Substitutions in an antibody Fv against UPF0102 protein A4V03_14130

The target was UPF0102 protein A4V03_14130 from Bacteroidota: MAEHNDLGKSGENAAVAYLEQKGYLIRDRNWRKGHFELDIVAAKDNELVVVEVKTRSDTLFAAPEDAVDLPKIRRTVRAADAYIKLFQIDNPVRFDIITVVGNDGNFKVEHIEEAFYPPLY

The starting Fv, with its heavy chain (HC) and light chain (LC) each numbered sequentially: VH: QVQLVQSGAEVKKPGASVKVSCKASGYNSLGSYINWMRQAPGQGLEWMGWIFFLFNFPKYADKFQGRVTFTLDTSISTAYMELSRLRSDDTAVYYCARHHILRGRALDYWGQGTLVTVSS VL: DVVMTQSPLSLPVTLGQPASISCRSSQSLLLSSGSNSLHWYLQKPGQSPQLLIYKASNRFSGVPDRFSGSGSGTDFTLKISRVEAEDVGVYYCMQSKGFPYTFGQGTKLEIK

Nothing here was measured; every structure and outcome is a computed prediction.

Round 1. The first variant was HC Y27F/F57L/I101K/R105Q. HC Y27 had grazed target E65, HC F57 lay against target Y117 and P119, HC I101 sat among target V68, I97, A115 and F116, and HC R105 bonded to target E114 and Y117. Prediction placed the variant far below the starting design. No reliable pose emerged. Burying lysine in a hydrophobic patch while removing a salt bridge was a plausible cause.

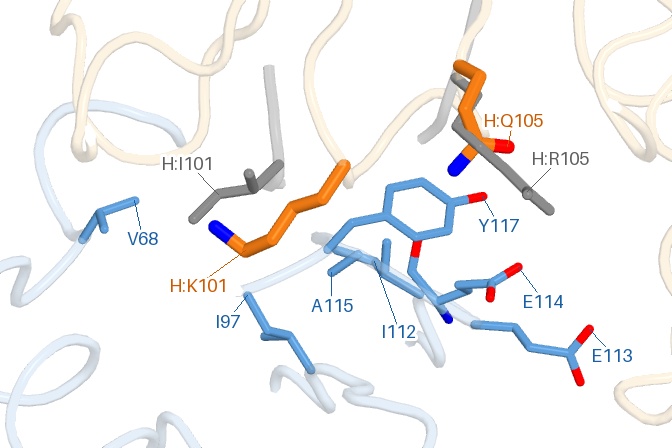
HC I101K/R105Q overlaid on the earlier pose near target V68, I97 and E114, with old side chains gray, new ones orange and target residues blue. In every panel, a dashed line is a polar contact in that particular model; the description keeps to bonds found in a majority of the models.

Round 2. HC H100Q/L102W came with LC F99V. HC H100 had touched target E65 and V68, HC L102 nestled among target P64, V68, I97 and I112, and LC F99 met target Y117. The substitutions rendered predicted binding much weaker. The complex could not be modelled with confidence, perhaps because tryptophan was too bulky for the leucine's site.

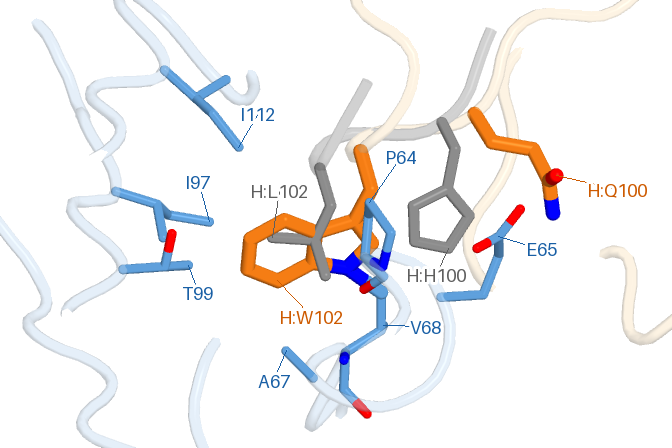
HC L102W/H100Q with target P64, E65, V68 and I97.

Round 3. HC G104L joined LC S32Q/S33E. The glycine had no stable contact, while both serines hydrogen-bonded to target E113, with LC S32 also reaching target Y24 and LC S33 target H111. Predicted complex formation seemed unaffected, so the starting design remained the current lead. LC Q32 added hydrogen bonds to target D45 and R94, and HC L104 brushed target I112 and E113. Both LC positions kept their backbone bonds to target E113, which may explain the tolerance.

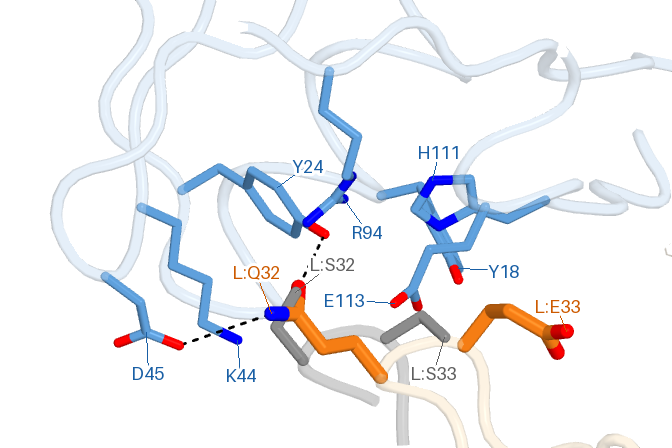
LC S32Q/S33E with target Y24, D45, R94, H111 and E113.

Round 4. HC I101W/L102I altered two neighbors that shared target V68 and I97. Under this pair, predicted affinity fell sharply, and no dependable pose was found. Both replacements were hydrophobic, which suggested that the patch required a particular size and shape as well.

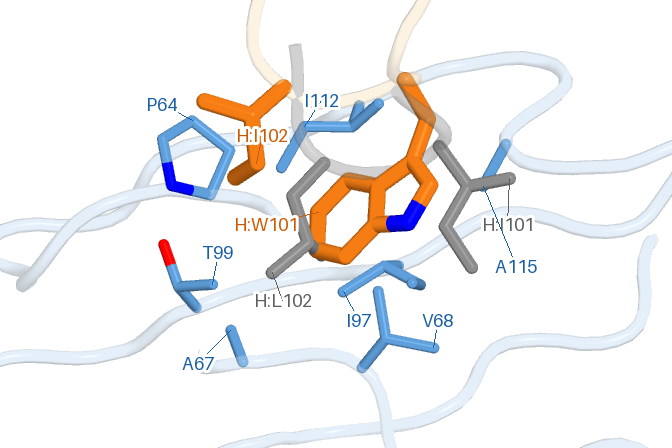
HC I101W/L102I with target P64, V68, I97 and I112.

Round 5. HC W50V/L54I accompanied LC L31K. HC W50 had rested on target Y117, HC L54 on target L70, I73 and R74, and LC L31 lightly on target E113. Modelling placed the set below the current lead. HC V50 lost target Y117 and HC I54 lost target I73, although LC K31 bonded to the backbone of target E113. The lost packing may have outweighed that gain.

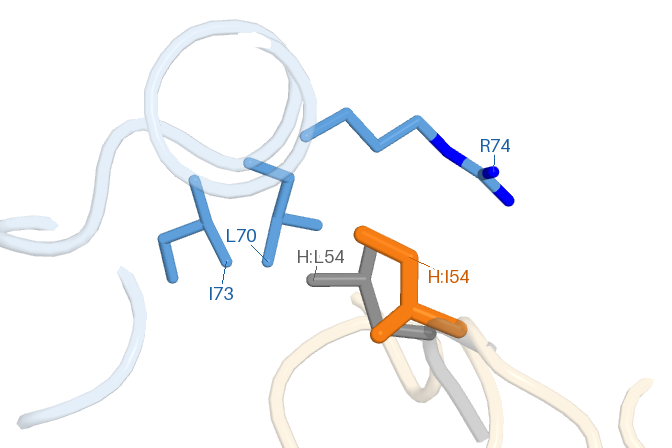
HC L54I with target L70, I73 and R74.

Round 6. HC Y33F was paired with LC S33H. The tyrosine had contacted target F116 and hydrogen-bonded to the backbone of target Y117; the serine had engaged target H111 and E113. The pair made the binder less potent in prediction. HC F33 leaned on target Y117 but had no hydroxyl to bond with. LC H33 touched target Y18 and traded the bond to target E113 for one to the backbone of target H111. Either lost bond could have mattered.

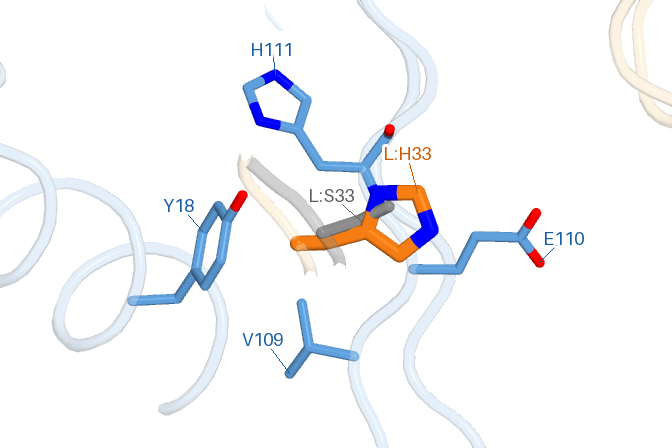
LC S33H near target Y18 and H111, with the old binder overlaid on the new pose.

Round 7. HC L30S/L102N and LC F99S replaced side chains that had covered, respectively, target L70, the patch around target I97, and target Y117. Relative to the current lead, they seemed to strongly disfavor the modelled complex. Its pose was uncertain, but small polar groups probably made poor partners for these nonpolar surfaces.

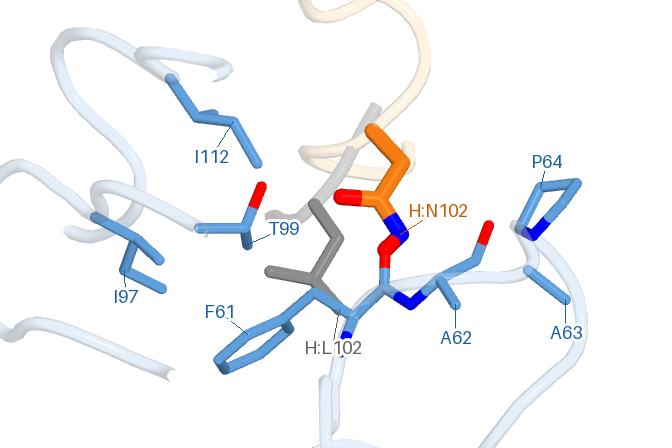
HC L102N with target P64, I97 and I112.

Round 8. HC L30E/F57Y/G104H came with LC S37L. HC L30 had touched target L70 and HC F57 target Y117 and P119; the other two had no lasting contact. Predicted affinity moved upward, and this variant became the current lead. HC E30 formed a salt bridge with target R74, HC Y57 extended its packing to target P118, and HC H104 reached target I112, while LC L37 stayed uninvolved. Charge pairing and broader packing may both have helped.

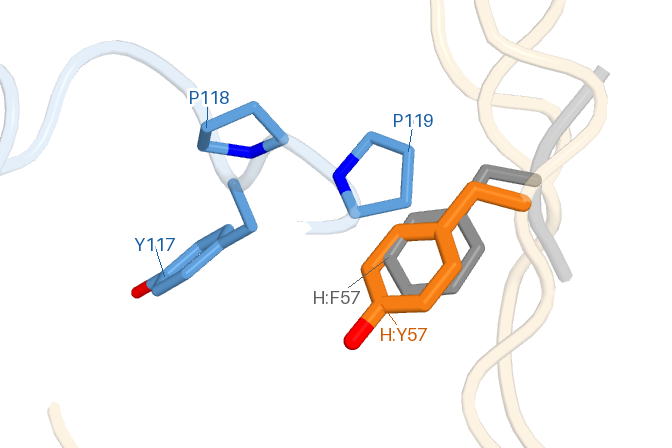
HC F57Y with target Y117, P118 and P119.

Round 9. HC H104G was combined with LC G98H. HC H104 had lain against target I112, whereas LC G98 had no regular partner. Prediction put the pair below the current lead. Neither new residue held a target contact, suggesting that HC H104 had been useful, though the LC substitution could also have been costly.

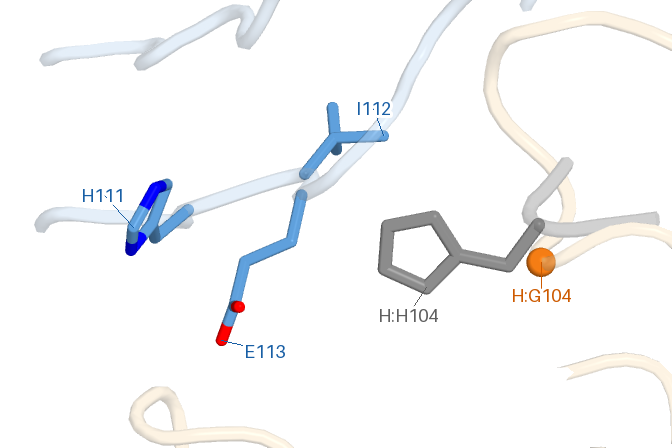
HC H104G with target H111, I112 and E113.

Round 10. HC I34M and LC S96A changed two residues without persistent target contacts. They rendered the binder more potent in prediction and were carried forward. Neither replacement engaged the target. Elsewhere, HC I101 lost target V68, LC S33 lost some contacts, and HC D108 approached the like-charged target E65. These contacts did not explain the gain.

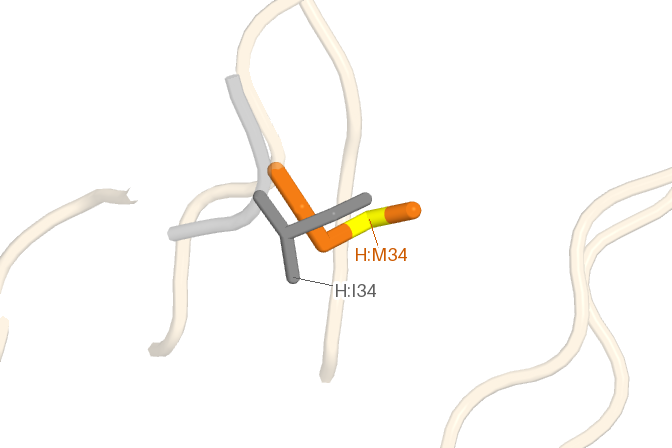
HC I34M, with no target residue near enough to draw.

Round 11. HC Y33G/F52W/Y57I changed three aromatics that together had covered target F116 through P119. Compared with the current lead, predicted complex formation was strongly disfavored. HC W52 still met target F116, but HC G33 lost its hold and HC I57 kept only target P119. Stripping two rings from this target loop was the likely cost.

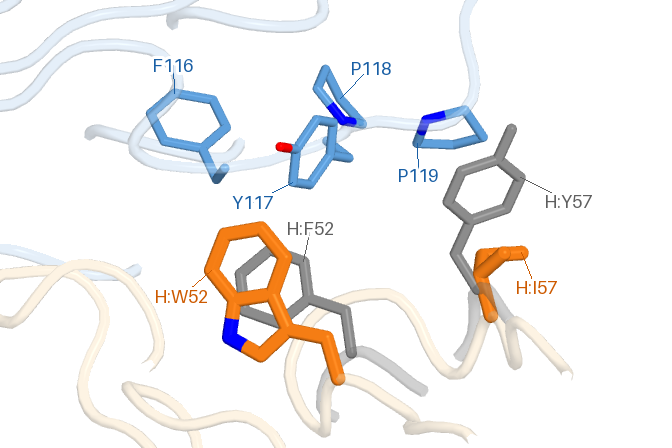
HC Y57I/F52W with target F116, Y117, P118 and P119.

Round 12. HC L54V/L102G joined LC S33A/F99I. The leucines had occupied target L70, I73 and R74 and the target I97 patch, respectively; the serine bonded to target E113 and the phenylalanine touched target Y117. Computed affinity dropped steeply. HC V54 retained only target R74, HC G102 merely grazed the patch, and LC I99 lost target Y117, while LC A33 kept its backbone bond. Reduced hydrophobic burial probably dominated.

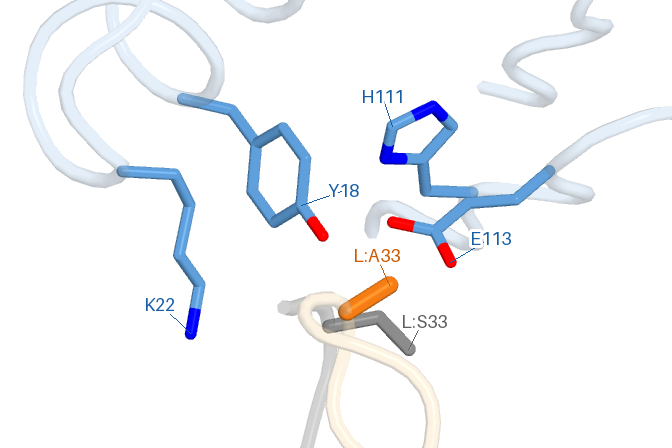
LC S33A with target Y18, K22, H111 and E113.

Round 13. HC W50F/F55L/I101T came next. HC W50 had contacted target Y117, HC F55 spanned target I73, R74, V77, P118 and P119, and HC I101 met target I97 and F116. Modelling ranked the variant far below the current lead and gave no trustworthy pose. Three smaller side chains may have left these surfaces poorly filled.

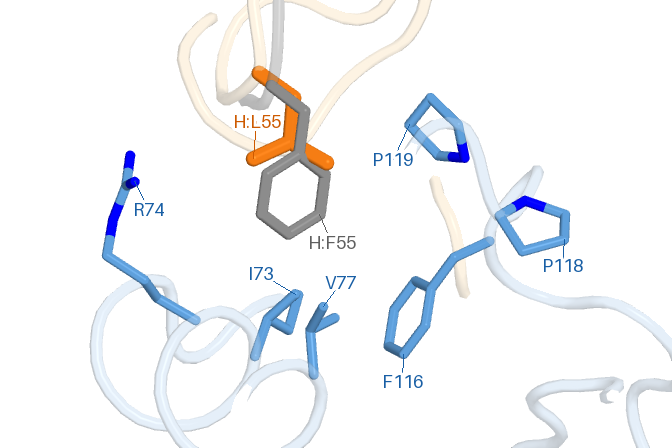
HC F55L with target I73, R74, V77, P118 and P119.

Round 14. HC S29V/W50L accompanied LC S35D. Of the old residues, only the tryptophan had consistently touched the target, at Y117. The set strengthened predicted binding and became the current lead. HC V29 and L50 made no stable contact, and LC D35 skimmed target H111. However, target Y117 gained packing from HC Y33 and a hydrogen bond from LC Y101, so the smaller leucine may have let its neighbors settle closer.

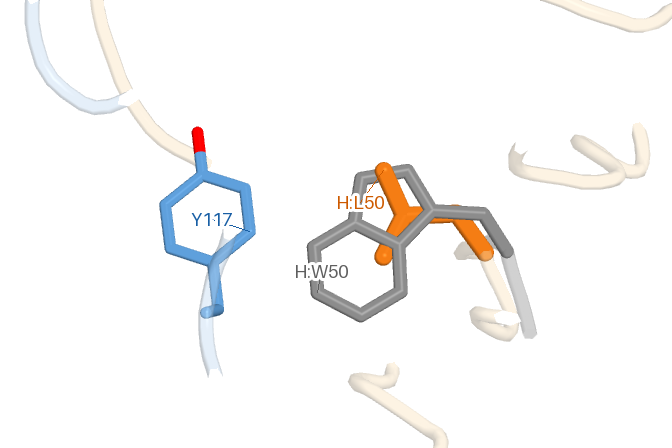
HC W50L with target Y117.

Round 15. HC Y57R/R105K/D108E came with LC S32N. In that order, the old residues had covered target Y117 through P119, bonded to the backbone of target E113 and E114, sat near target E65, and bonded to target Y24 and E113. Relative to the current lead, the set seemed to disfavor the predicted complex. HC K105 gained a salt bridge to target E114, HC E108 avoided target E65, and LC N32 kept target Y24. HC R57 held only target P119, and that lost packing, along with fewer bonds to target E113, may have outweighed the improved charge pairing.

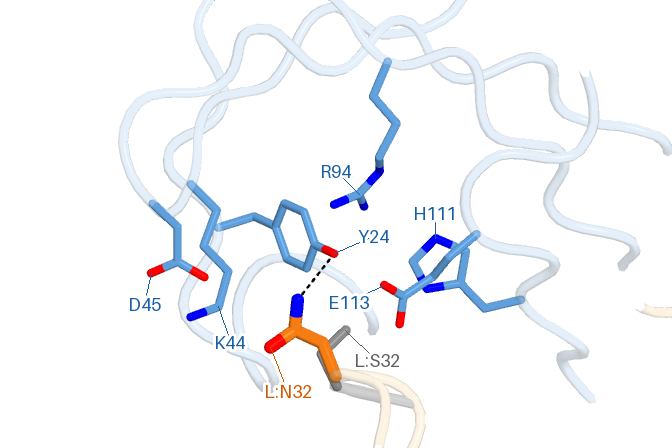
LC S32N with target Y24, K44 and E113.

Round 16. HC R98G/H100E replaced an arginine salt-bridged to target E65 and a histidine resting on target E65 and V68. Under this pair, expected affinity moved far downward. Neither new residue kept a contact. Removing a positive charge and adding a negative one near target E65 probably turned attraction into repulsion.

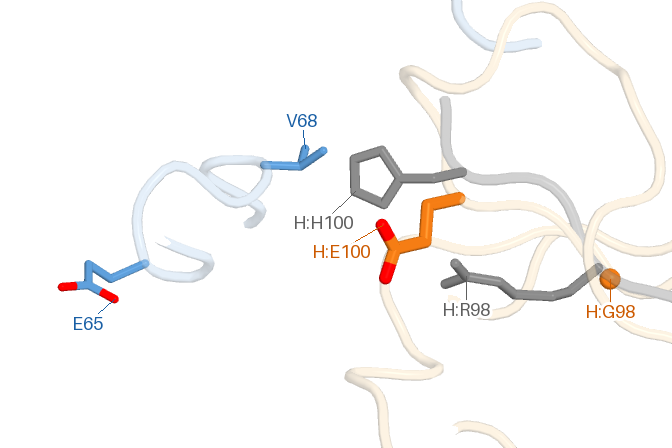
HC H100E/R98G with target E65 and V68.

Round 17. HC L50W/H104G and LC D35S restored three starting residues. HC H104 had by now been hydrogen-bonding to target E110 as well as touching target I112; LC D35 had skimmed target H111, and HC L50 had no firm contact. Prediction placed the variant far below the current lead. HC W50 regained target Y117, but the packing from HC Y33 and the bond from LC Y101 to that residue disappeared, and neither HC G104 nor LC S35 engaged the target. Losses at both sites plausibly added up.

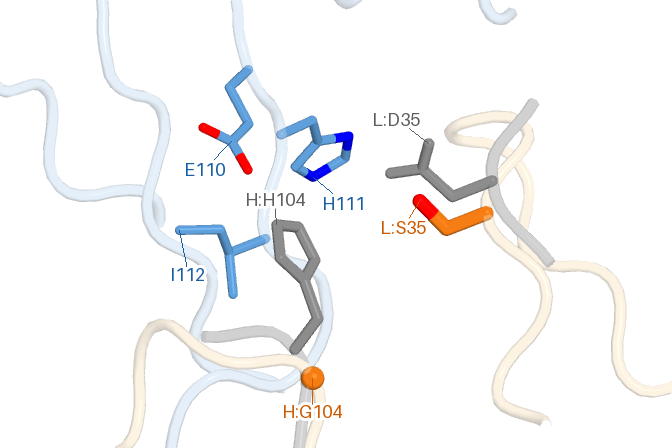
HC H104G and LC D35S with target E110, H111 and I112.

The best design overall came from round 14 and was predicted to bind far better than the start. It carried HC S29V/L30E/I34M/W50L/F57Y/G104H and LC S35D/S37L/S96A.

Its sequence was: VH: QVQLVQSGAEVKKPGASVKVSCKASGYNVEGSYMNWMRQAPGQGLEWMGLIFFLFNYPKYADKFQGRVTFTLDTSISTAYMELSRLRSDDTAVYYCARHHILRHRALDYWGQGTLVTVSS VL: DVVMTQSPLSLPVTLGQPASISCRSSQSLLLSSGDNLLHWYLQKPGQSPQLLIYKASNRFSGVPDRFSGSGSGTDFTLKISRVEAEDVGVYYCMQAKGFPYTFGQGTKLEIK

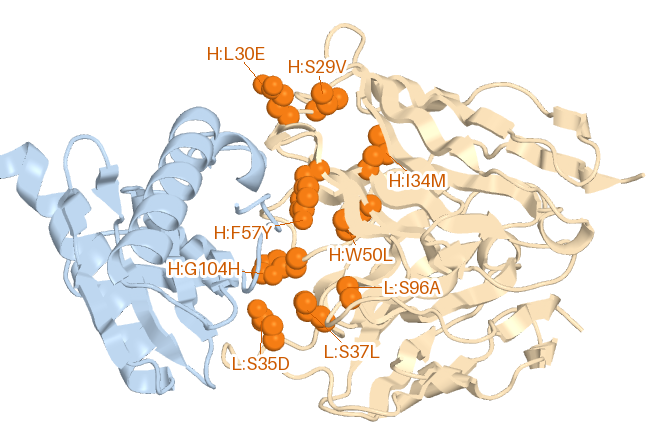
The final complex, with the target pale blue, the binder pale orange and side chains that differ from the start as orange spheres.

Because substitutions always came in groups, the target's preferences at single positions are inferences. The predictions favored a closely fitted aliphatic pair, HC I101 and L102, on the patch around target V68 and I97, with HC L54 against the helix bearing target L70 to R74. They favored aromatics at HC 33, 52, 55 and 57 and LC 99 around target F116 through P119, including a hydrogen-bonding tyrosine at HC 33. The ring at HC 50 was dispensable, and leucine served there in the best design.

Around this core, the predictions favored complementary polar groups: HC R98 for target E65, HC E30 for target R74, HC H104 for target E110 and I112, and backbone bonds from LC 32 and 33 to target E113. They argued against making the HC 101 and 102 pair bulkier, smaller or polar, removing the rings at HC 33, 55 and 57, or putting an acid at HC 100. Extra hydrogen bonds or salt bridges did not rescue variants that also gave up core packing.